The target is a tetratricopeptide repeat protein from Hyphomicrobiales.

Target sequence: MTSPLHRLCRTTLAAGFALGIATAAFAAGDSNDDTNPPPKTETTRTCTGGKVWDKAKKECVTPKKNSFNDDDLYKFAREFAYAGQYENAIAVLNLASNQNDPRFLNYLGYANRKAGRMELGMSYYRKALQADENYILARSYMGMALVEQGDIQGARVQLVEIRDRGGEGTWAYRSLLQSLNGYRTY

Starting minibinder sequence: MTRREREGETLEEKLERFKRILRERGIELTPEDYEKVRAAVGRRPTLSDIVDYLTDKYLDKFTADEVIDFNLLYKALQREERRRAA

Structure prediction before any mutation:
């Protein structure tokens, strides 16, 4: 059952969020490459059928195990995920050599949740946080999932957990706050 | 206080801790706050409605552990309120 006070969150938190946080939040964590959606490349602009753009070959290729390092797979998966190509993101993430990398676990959570598999998505977010309890982005996405399930109280816990880890000025914090205020959910 | 210890508290103990923390932080329920809650829920606010509202409004003044405690209080109050309404 969702909280009947959900509408009140939107205005009060937004006002408090604007005050005095920029300096501390800047120092705490703006070095993370997840502060902005990745730019689109040929992978989503040109390639189809789950193929990725191979810069060296200048062509779309089917990603295969050991064809790309984990950092490249991560970048492909993020681009697919934010383009709404969730199954393609999942396929790429499953090629990773380190299946316990919290970045991959987070985006398996994200892509499965956004594809409509909420329970599986939550399971992956929890695994990501088991692998790295300080993973601010995973806390943010799990918090957004909790909002979608109507667990506003659980989402608030994730918001303050992000803040207590120095993440108050990050995209992760602002995005979860916006979700709690009823605006946008990633 | 540990999560296990918090789970063993009575409803009254949870409520008294909430009130103490509010006092320590200078937080009061104003008549304007009460009216905002009333308008949002469309009925006379219950104590759980007030706890939920104040936790949200003053979230920047609470630690994660305190917010967890207040969520436990909220759920305990909802159970009691449903029981009384039955």
């Amino acid at each position: 059952m969702t909280s009947p006070l959900h509408r009140l969150c939107r205005t009060t938190l937004a006002a408090g969020f604007a005050l005095g946080i920029a300096t501390a939040a800047f120092a705490a964590g703006d070095s993370n490459d997840d502060t902005n959606p990745p730019p689109k490349t040929e992978t989503t602009r040109t390639c189809t059928g789950g193929k990725v753009w191979d810069k060296a070959k200048k062509e779309c290729v089917t990603p295969k195990k050991n064809s790309f390092n984990d950092d490249d797979l991560y970048k492909f998966a993020r681009e697919f995920a934010y383009a709404g190509q969730y199954e393609n993101a999942i396929a790429v993430l499953n090629l990773a050599s380190n299946q316990n990398d919290p970045r991959f676990l987070n985006y398996l959570g994200y892509a499965n949740r956004k594809a409509g598999r909420m329970e599986l998505g939550m399971s992956y977010y929890r695994k990501a946080l088991q692998a790295d309890e300080n993973y601010i982005l995973a806390r943010s996405y799990m918090g957004m999932a909790l909002v979608e399930q109507g667990d506003i109280q659980g989402a608030r816990v994730q918001l303050v957990e992000i803040r207590d880890r120095g993440g108050e000025g990050t995209w992760a914090y602002r995005s979860l706050l916006q979700s709690l205020n009823g605006y946008r959910t990633y | 206080m540990t999560r296990r210890e918090r789970e063993g508290e009575t409803l009254e103990e949870k409520l008294e801790r909430f009130k103490r923390i509010l006092r320590e932080r200078g937080i009061e329920l104003t008549p304007e706050d009460y009216e905002k809650v009333r308008a949002a829920v469309g009925r006379r606010p219950t104590l759980s409605d007030i706890v939920d509202y104040l936790t949200d409004k003053y979230l920047d003044k609470f630690t994660a552990d305190e917010v967890i405690d207040f969520n436990l209080l909220y759920k305990a109050l909802q159970r009691e309120e449903r029981r009384r309404a039955a």

Every structure and binding effect described here is a computational prediction, not a measurement.

Step 1 makes the replacements D60W and N71Q, and the variant's predicted engagement with the target fades. The binder trades an acid in helix 4 for a large aromatic ring and lengthens an amide in helix 5. Neither the start nor the variant can be placed reliably on the target, so contacts cannot explain the loss. Both replacements are dropped.

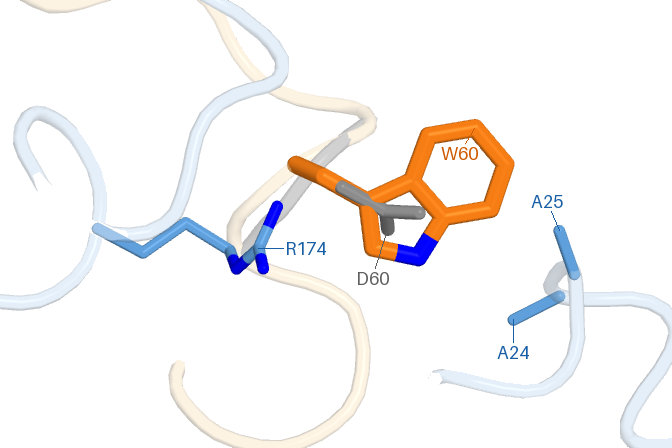
D60W near target A24, A25 and R174, with the old binder laid onto the new pose, the old side chain gray, the new one orange and target residues blue. Each close-up shows one of several predicted models, with close polar atoms joined by dashes; the discussion ignores those that don't recur across predictions.

Step 2 introduces T46V into the binder, which keeps its predicted affinity about the same. A methyl group takes the place of a hydroxyl in a loop, and the valine finds no lasting partner on the target. The start remains the best design so far.

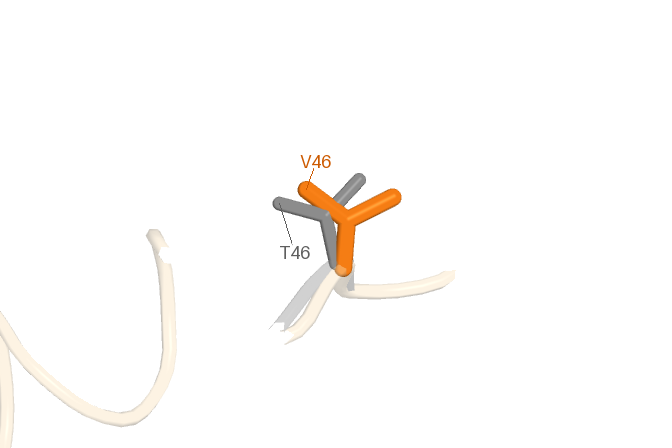
T46V, with the old binder laid onto the new pose and no target residue near enough to draw.

Step 3 pairs G8R with N71E, and the modelled interaction benefits greatly. The binder now has a defined pose, in which E71 on helix 5 rests against target Q153 and V157. It also lies near target D151, a like charge, so any advantage may come from the fit of its longer side chain. R8, in helix 1, makes no consistent contact, though the gain cannot be assigned to either replacement alone. Both are carried forward.

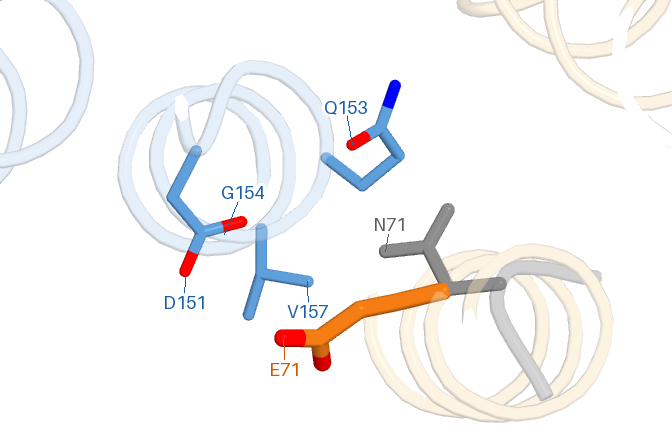
N71E with target D151, Q153, G154 and V157.

Step 4 tests T55V with E71N. Verdict: a large predicted loss. Back as asparagine, binder residue 71 still meets target Q153 but loses V157. In helix 4, T55 grazes target R156, whereas V55 has no stable contact. Neither removing the like charge near target D151 nor new packing between binder D56 and target R156 compensates. This fits a useful role for E71, although the lost hydroxyl at 55 could also matter. Neither replacement is kept.

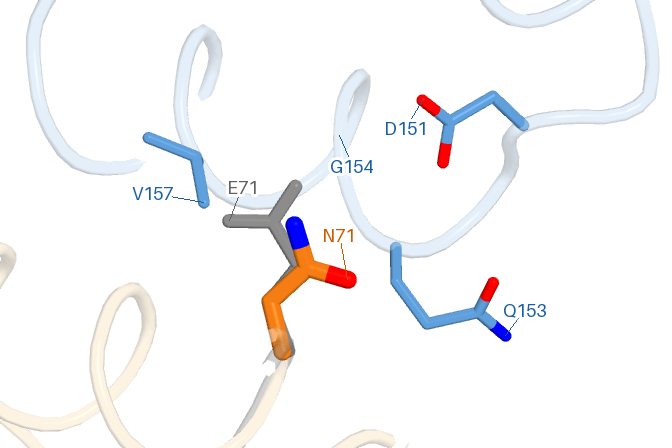
E71N with target D151, Q153, G154 and V157.

Step 5 makes Y53F and D56W, and predicted engagement falls sharply. In the best design so far, these helix 4 residues both reach target Y186: Y53 lies against it, while D56 brushes it and target R156. The variant has no dependable pose. A bulky indole in place of an acid beside an arginine is a plausible cause, but the tyrosine hydroxyl disappears at the same time. The pair is discarded.

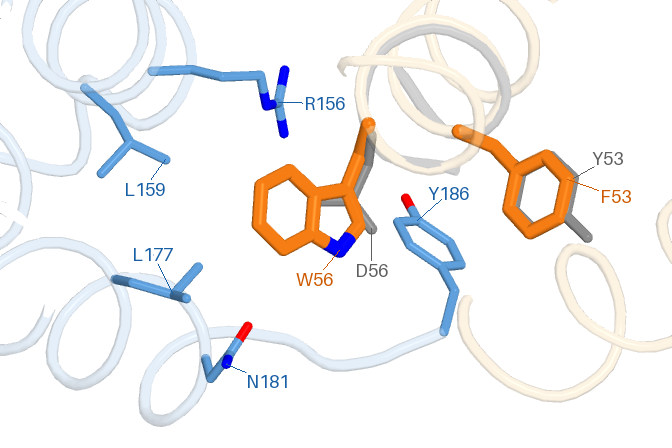
D56W and Y53F laid onto the earlier design's pose, with target R156, L159, L177, N181 and Y186.

Step 6 introduces V67L and Y74L, greatly lowering the binder's expected affinity. Beforehand, V67 nestles against target R156, V157 and V160, and Y74 leans on target Q153; afterwards, the binder's placement is uncertain. Leucine is hydrophobic too, so shape may be the issue on helix 5: it could crowd the valine's site or fail to replace the flat ring. Both original residues stay.

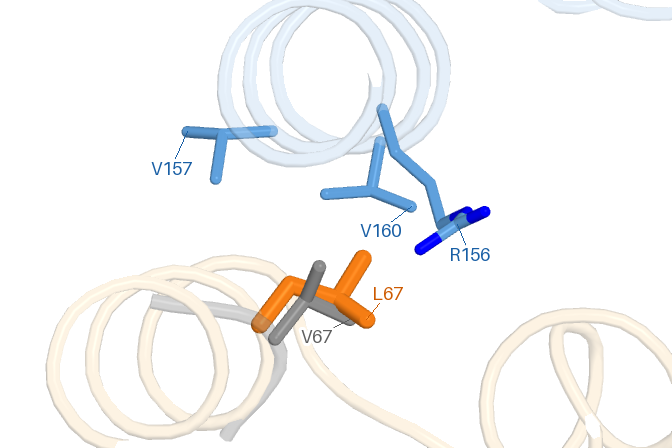
V67L laid onto the earlier design's pose, with target R156, V157 and V160.

Step 7 combines D60Y and K75N, and the computed interaction suffers badly. Binder D60 only skims target R163, but K75 forms a salt bridge with target D151. A neutral asparagine cannot keep that bridge, and the variant settles into no clear pose. The lysine may also offset the repulsion between binder E71 and target D151, though harm from the new tyrosine cannot be excluded. Neither replacement is retained.

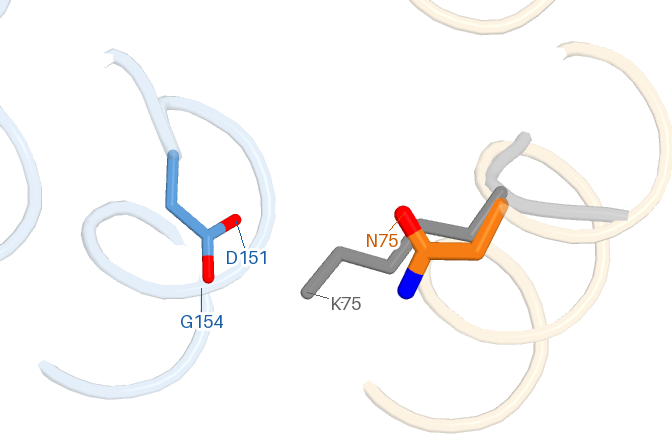
K75N laid onto the earlier design's pose, with target D151 and G154.

Step 8 tests K19E with T55S. Verdict: a predicted gain. Position 19, in helix 2, has no persistent target contact with either charge. S55 keeps the threonine's hydroxyl, sheds its methyl and lightly touches target Q153 as well as R156. The pose shifts, bringing binder E71 against target G154 and taking binder A64 off target V160. A smaller side chain at 55 may let the helices settle differently, but its effect is not isolated. Both replacements join the best design so far.

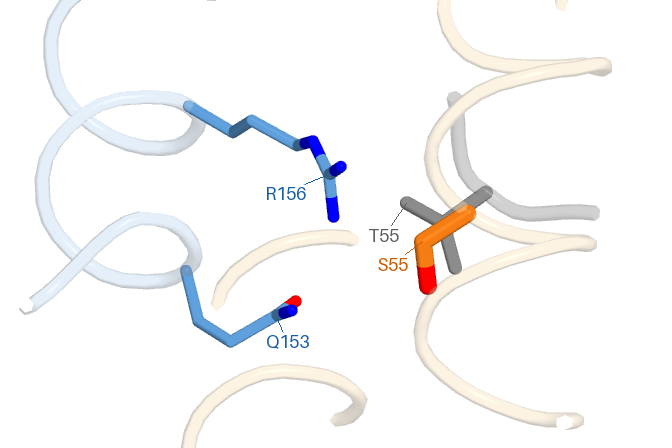
T55S with target Q153 and R156.

Step 9 makes D49V and T63W, and modelled engagement weakens markedly. Both original contacts are faint: D49 in helix 4 with target Y186, and the loop residue T63 with target R163 and D164. Even so, the variant cannot be positioned with confidence. Such light contacts explain little, though hydrophobic side chains may suit these polar edges poorly. The pair is dropped.

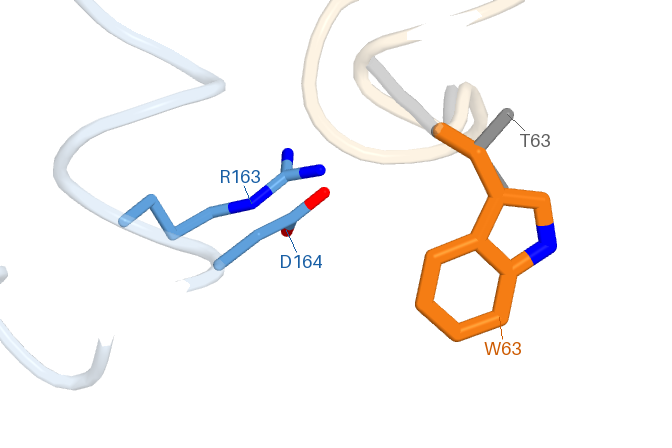
T63W laid onto the earlier design's pose, with target R163 and D164.

Step 10 introduces L59D alone, which lowers predicted affinity steeply. L59, in helix 4, sits against target R156 and V160 and makes a backbone hydrogen bond to target R163. With aspartate, no reliable pose remains. The likely reason is that a short, charged side chain cannot cover the valine and the arginine's hydrocarbon stem, and is costly to bury even near a positive charge. L59 stays.

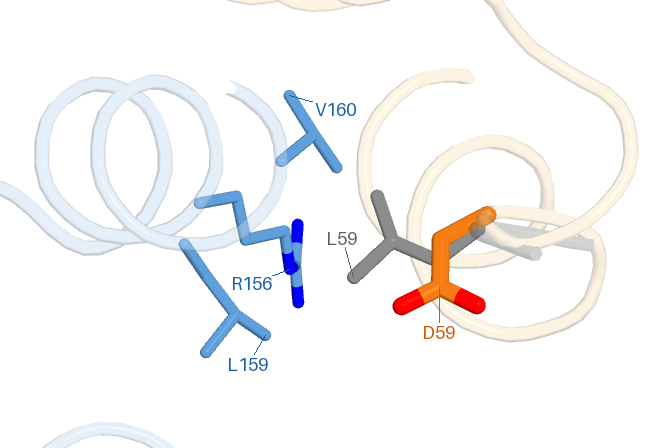
L59D laid onto the earlier design's pose, with target R156, L159 and V160.

Step 11 pairs S55W with E71Q, and the predicted interaction suffers heavily. Before the change, S55 just reaches target Q153 and R156, while E71 lies along target Q153, G154 and V157. After it, the pose is unresolved. Glutamine keeps the glutamate's length and removes the like charge near target D151, which makes crowding by tryptophan a reasonable suspect, though an unproven one. Neither is carried forward.

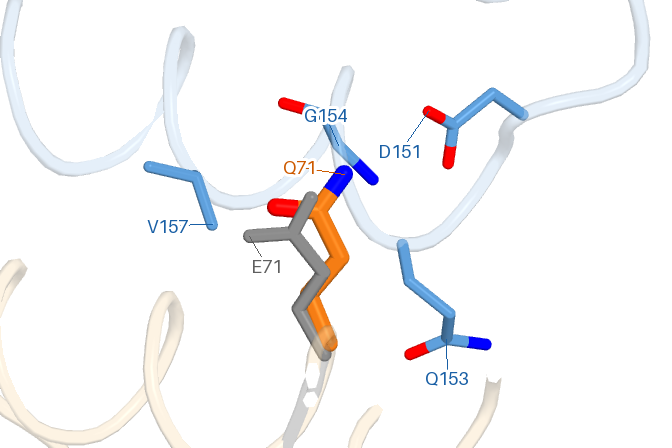
E71Q laid onto the earlier design's pose, with target D151, Q153, G154 and V157.

Step 12 tests D49G with S55P. Verdict: a large computed loss. D49 has only a glancing contact with target Y186, as S55 does with target Q153 and R156, yet the variant lacks a trustworthy pose. Glycine loosens helices and proline interrupts their backbone hydrogen bonds, so together they may destabilize helix 4. The best design so far is unchanged.

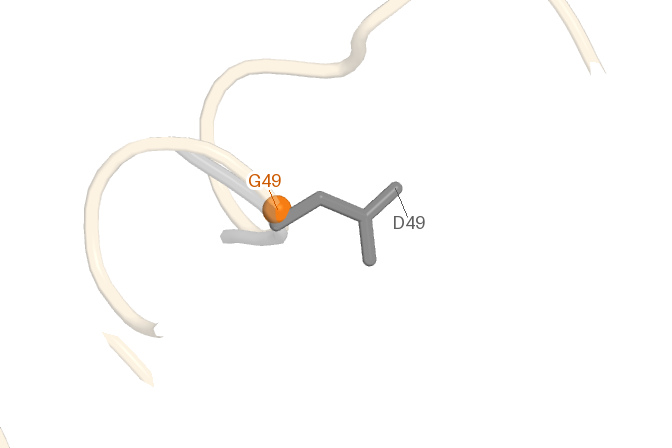
D49G laid onto the earlier design's pose, with no target residue near enough to draw.

Step 13 makes E9L, and the variant's predicted engagement intensifies. This loop position holds no steady contact with the target as either glutamate or leucine. The pose shifts, and binder E71 gives up its packing against target G154. The contacts do not explain the gain, which may arise within the binder itself. E9L is kept.

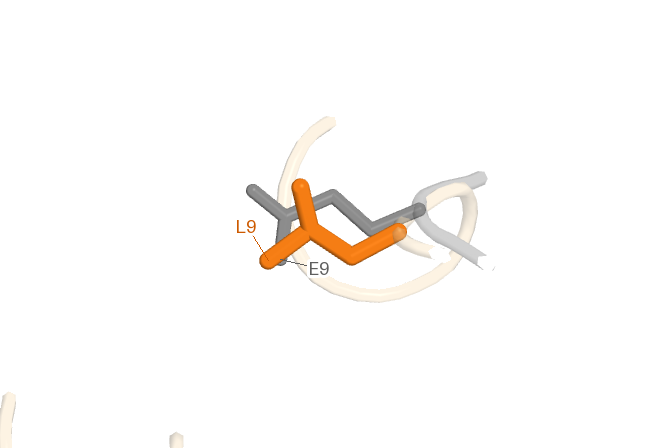
E9L, with no target residue near enough to draw.

Step 14 introduces A40G, leaving expected affinity roughly level. The methyl of A40, in helix 3, touches target Y186, and glycine loses that contact. As the pose shifts, Y186 also loses its packing with binder V37 and Y53 and its hydrogen bond with binder D52, while binder E71 regains target G154. The contacts around Y186 may therefore be partly dispensable, or the new pose may compensate. A40 stays.

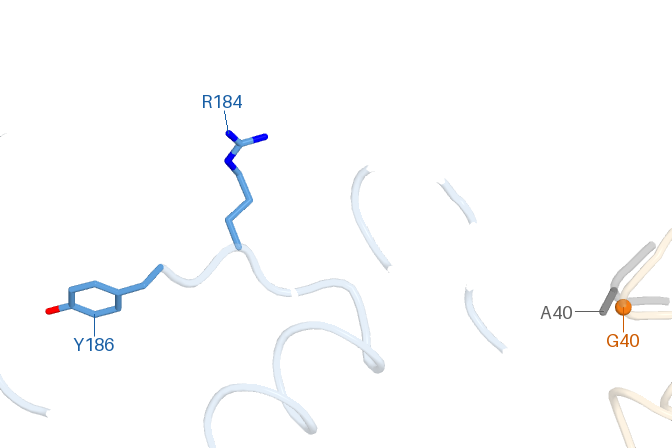
A40G with target R184 and Y186.

Step 15 combines V67E and Y74T, and the modelled interaction suffers severely. E67 still meets target R156 and V160 but loses V157, and the smaller T74 still reaches target Q153. In the shifted pose, binder S55 gains a hydrogen bond to target R156, while binder V37 loses its packing on target Y186 and D52 its hydrogen bond there. A charge on the valine patch, the missing ring at 74, or both could be responsible. Neither replacement is kept.

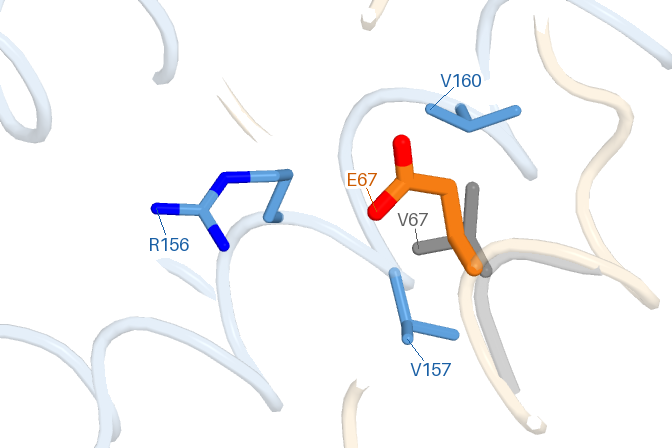
V67E with target R156, V157 and V160, the old binder laid onto the new pose.

The best design overall comes from step 13 and carries G8R, E9L, K19E, T55S and N71E. It is predicted to bind far better than the start, with a confidently modelled interface.

Final sequence: MTRRERERLTLEEKLERFERILRERGIELTPEDYEKVRAAVGRRPTLSDIVDYLSDKYLDKFTADEVIDFELLYKALQREERRRAA

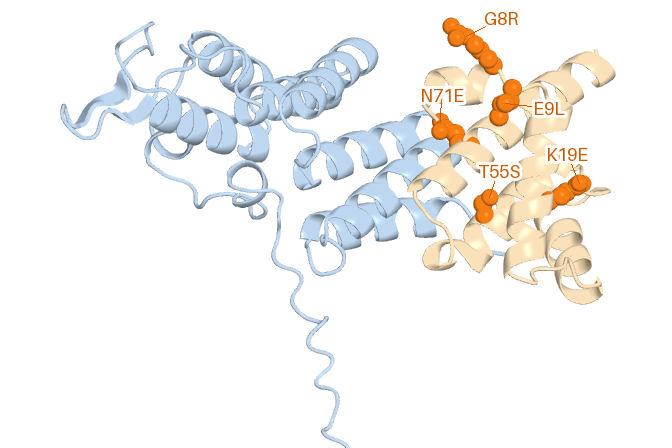
The whole final complex, with the target pale blue, the binder pale orange and side chains that differ from the start as orange spheres.

The predictions favor a binder that lays helices 4 and 5 along the target helix running from Q153 to D164. At the center, binder L59, V67 and I68 supply aliphatic side chains for the patch formed by target R156, V157 and V160. The evidence is most direct for L59, the only one of them replaced alone.

Around that center, the favored design is largely polar. Binder D52 and D56 form salt bridges with target R156, and D52 also hydrogen bonds to target Q153 and Y186. Binder K75 supplies a positive charge for target D151, E71 reaches across target Q153 and V157, and the ring of Y74 covers Q153. A small serine suits position 55, although it is never tested alone. At the edges, binder F62 makes a backbone hydrogen bond to target R163 and A64 meets target E161. Binder V37, A40 and Y53 surround target Y186, a cluster that appears more negotiable.

The predictions argue against an acid at 59. With less certainty, since the replacements come in pairs, they also disfavor an acid or a leucine at 67, tryptophan at 55, 56 or 63, helix breakers in helix 4, a shorter side chain at 71, and losing the ring at 74 or the charge at 75. Positions away from the target deserve attention too, since leucine at 9 improves predicted binding without any lasting contact of its own.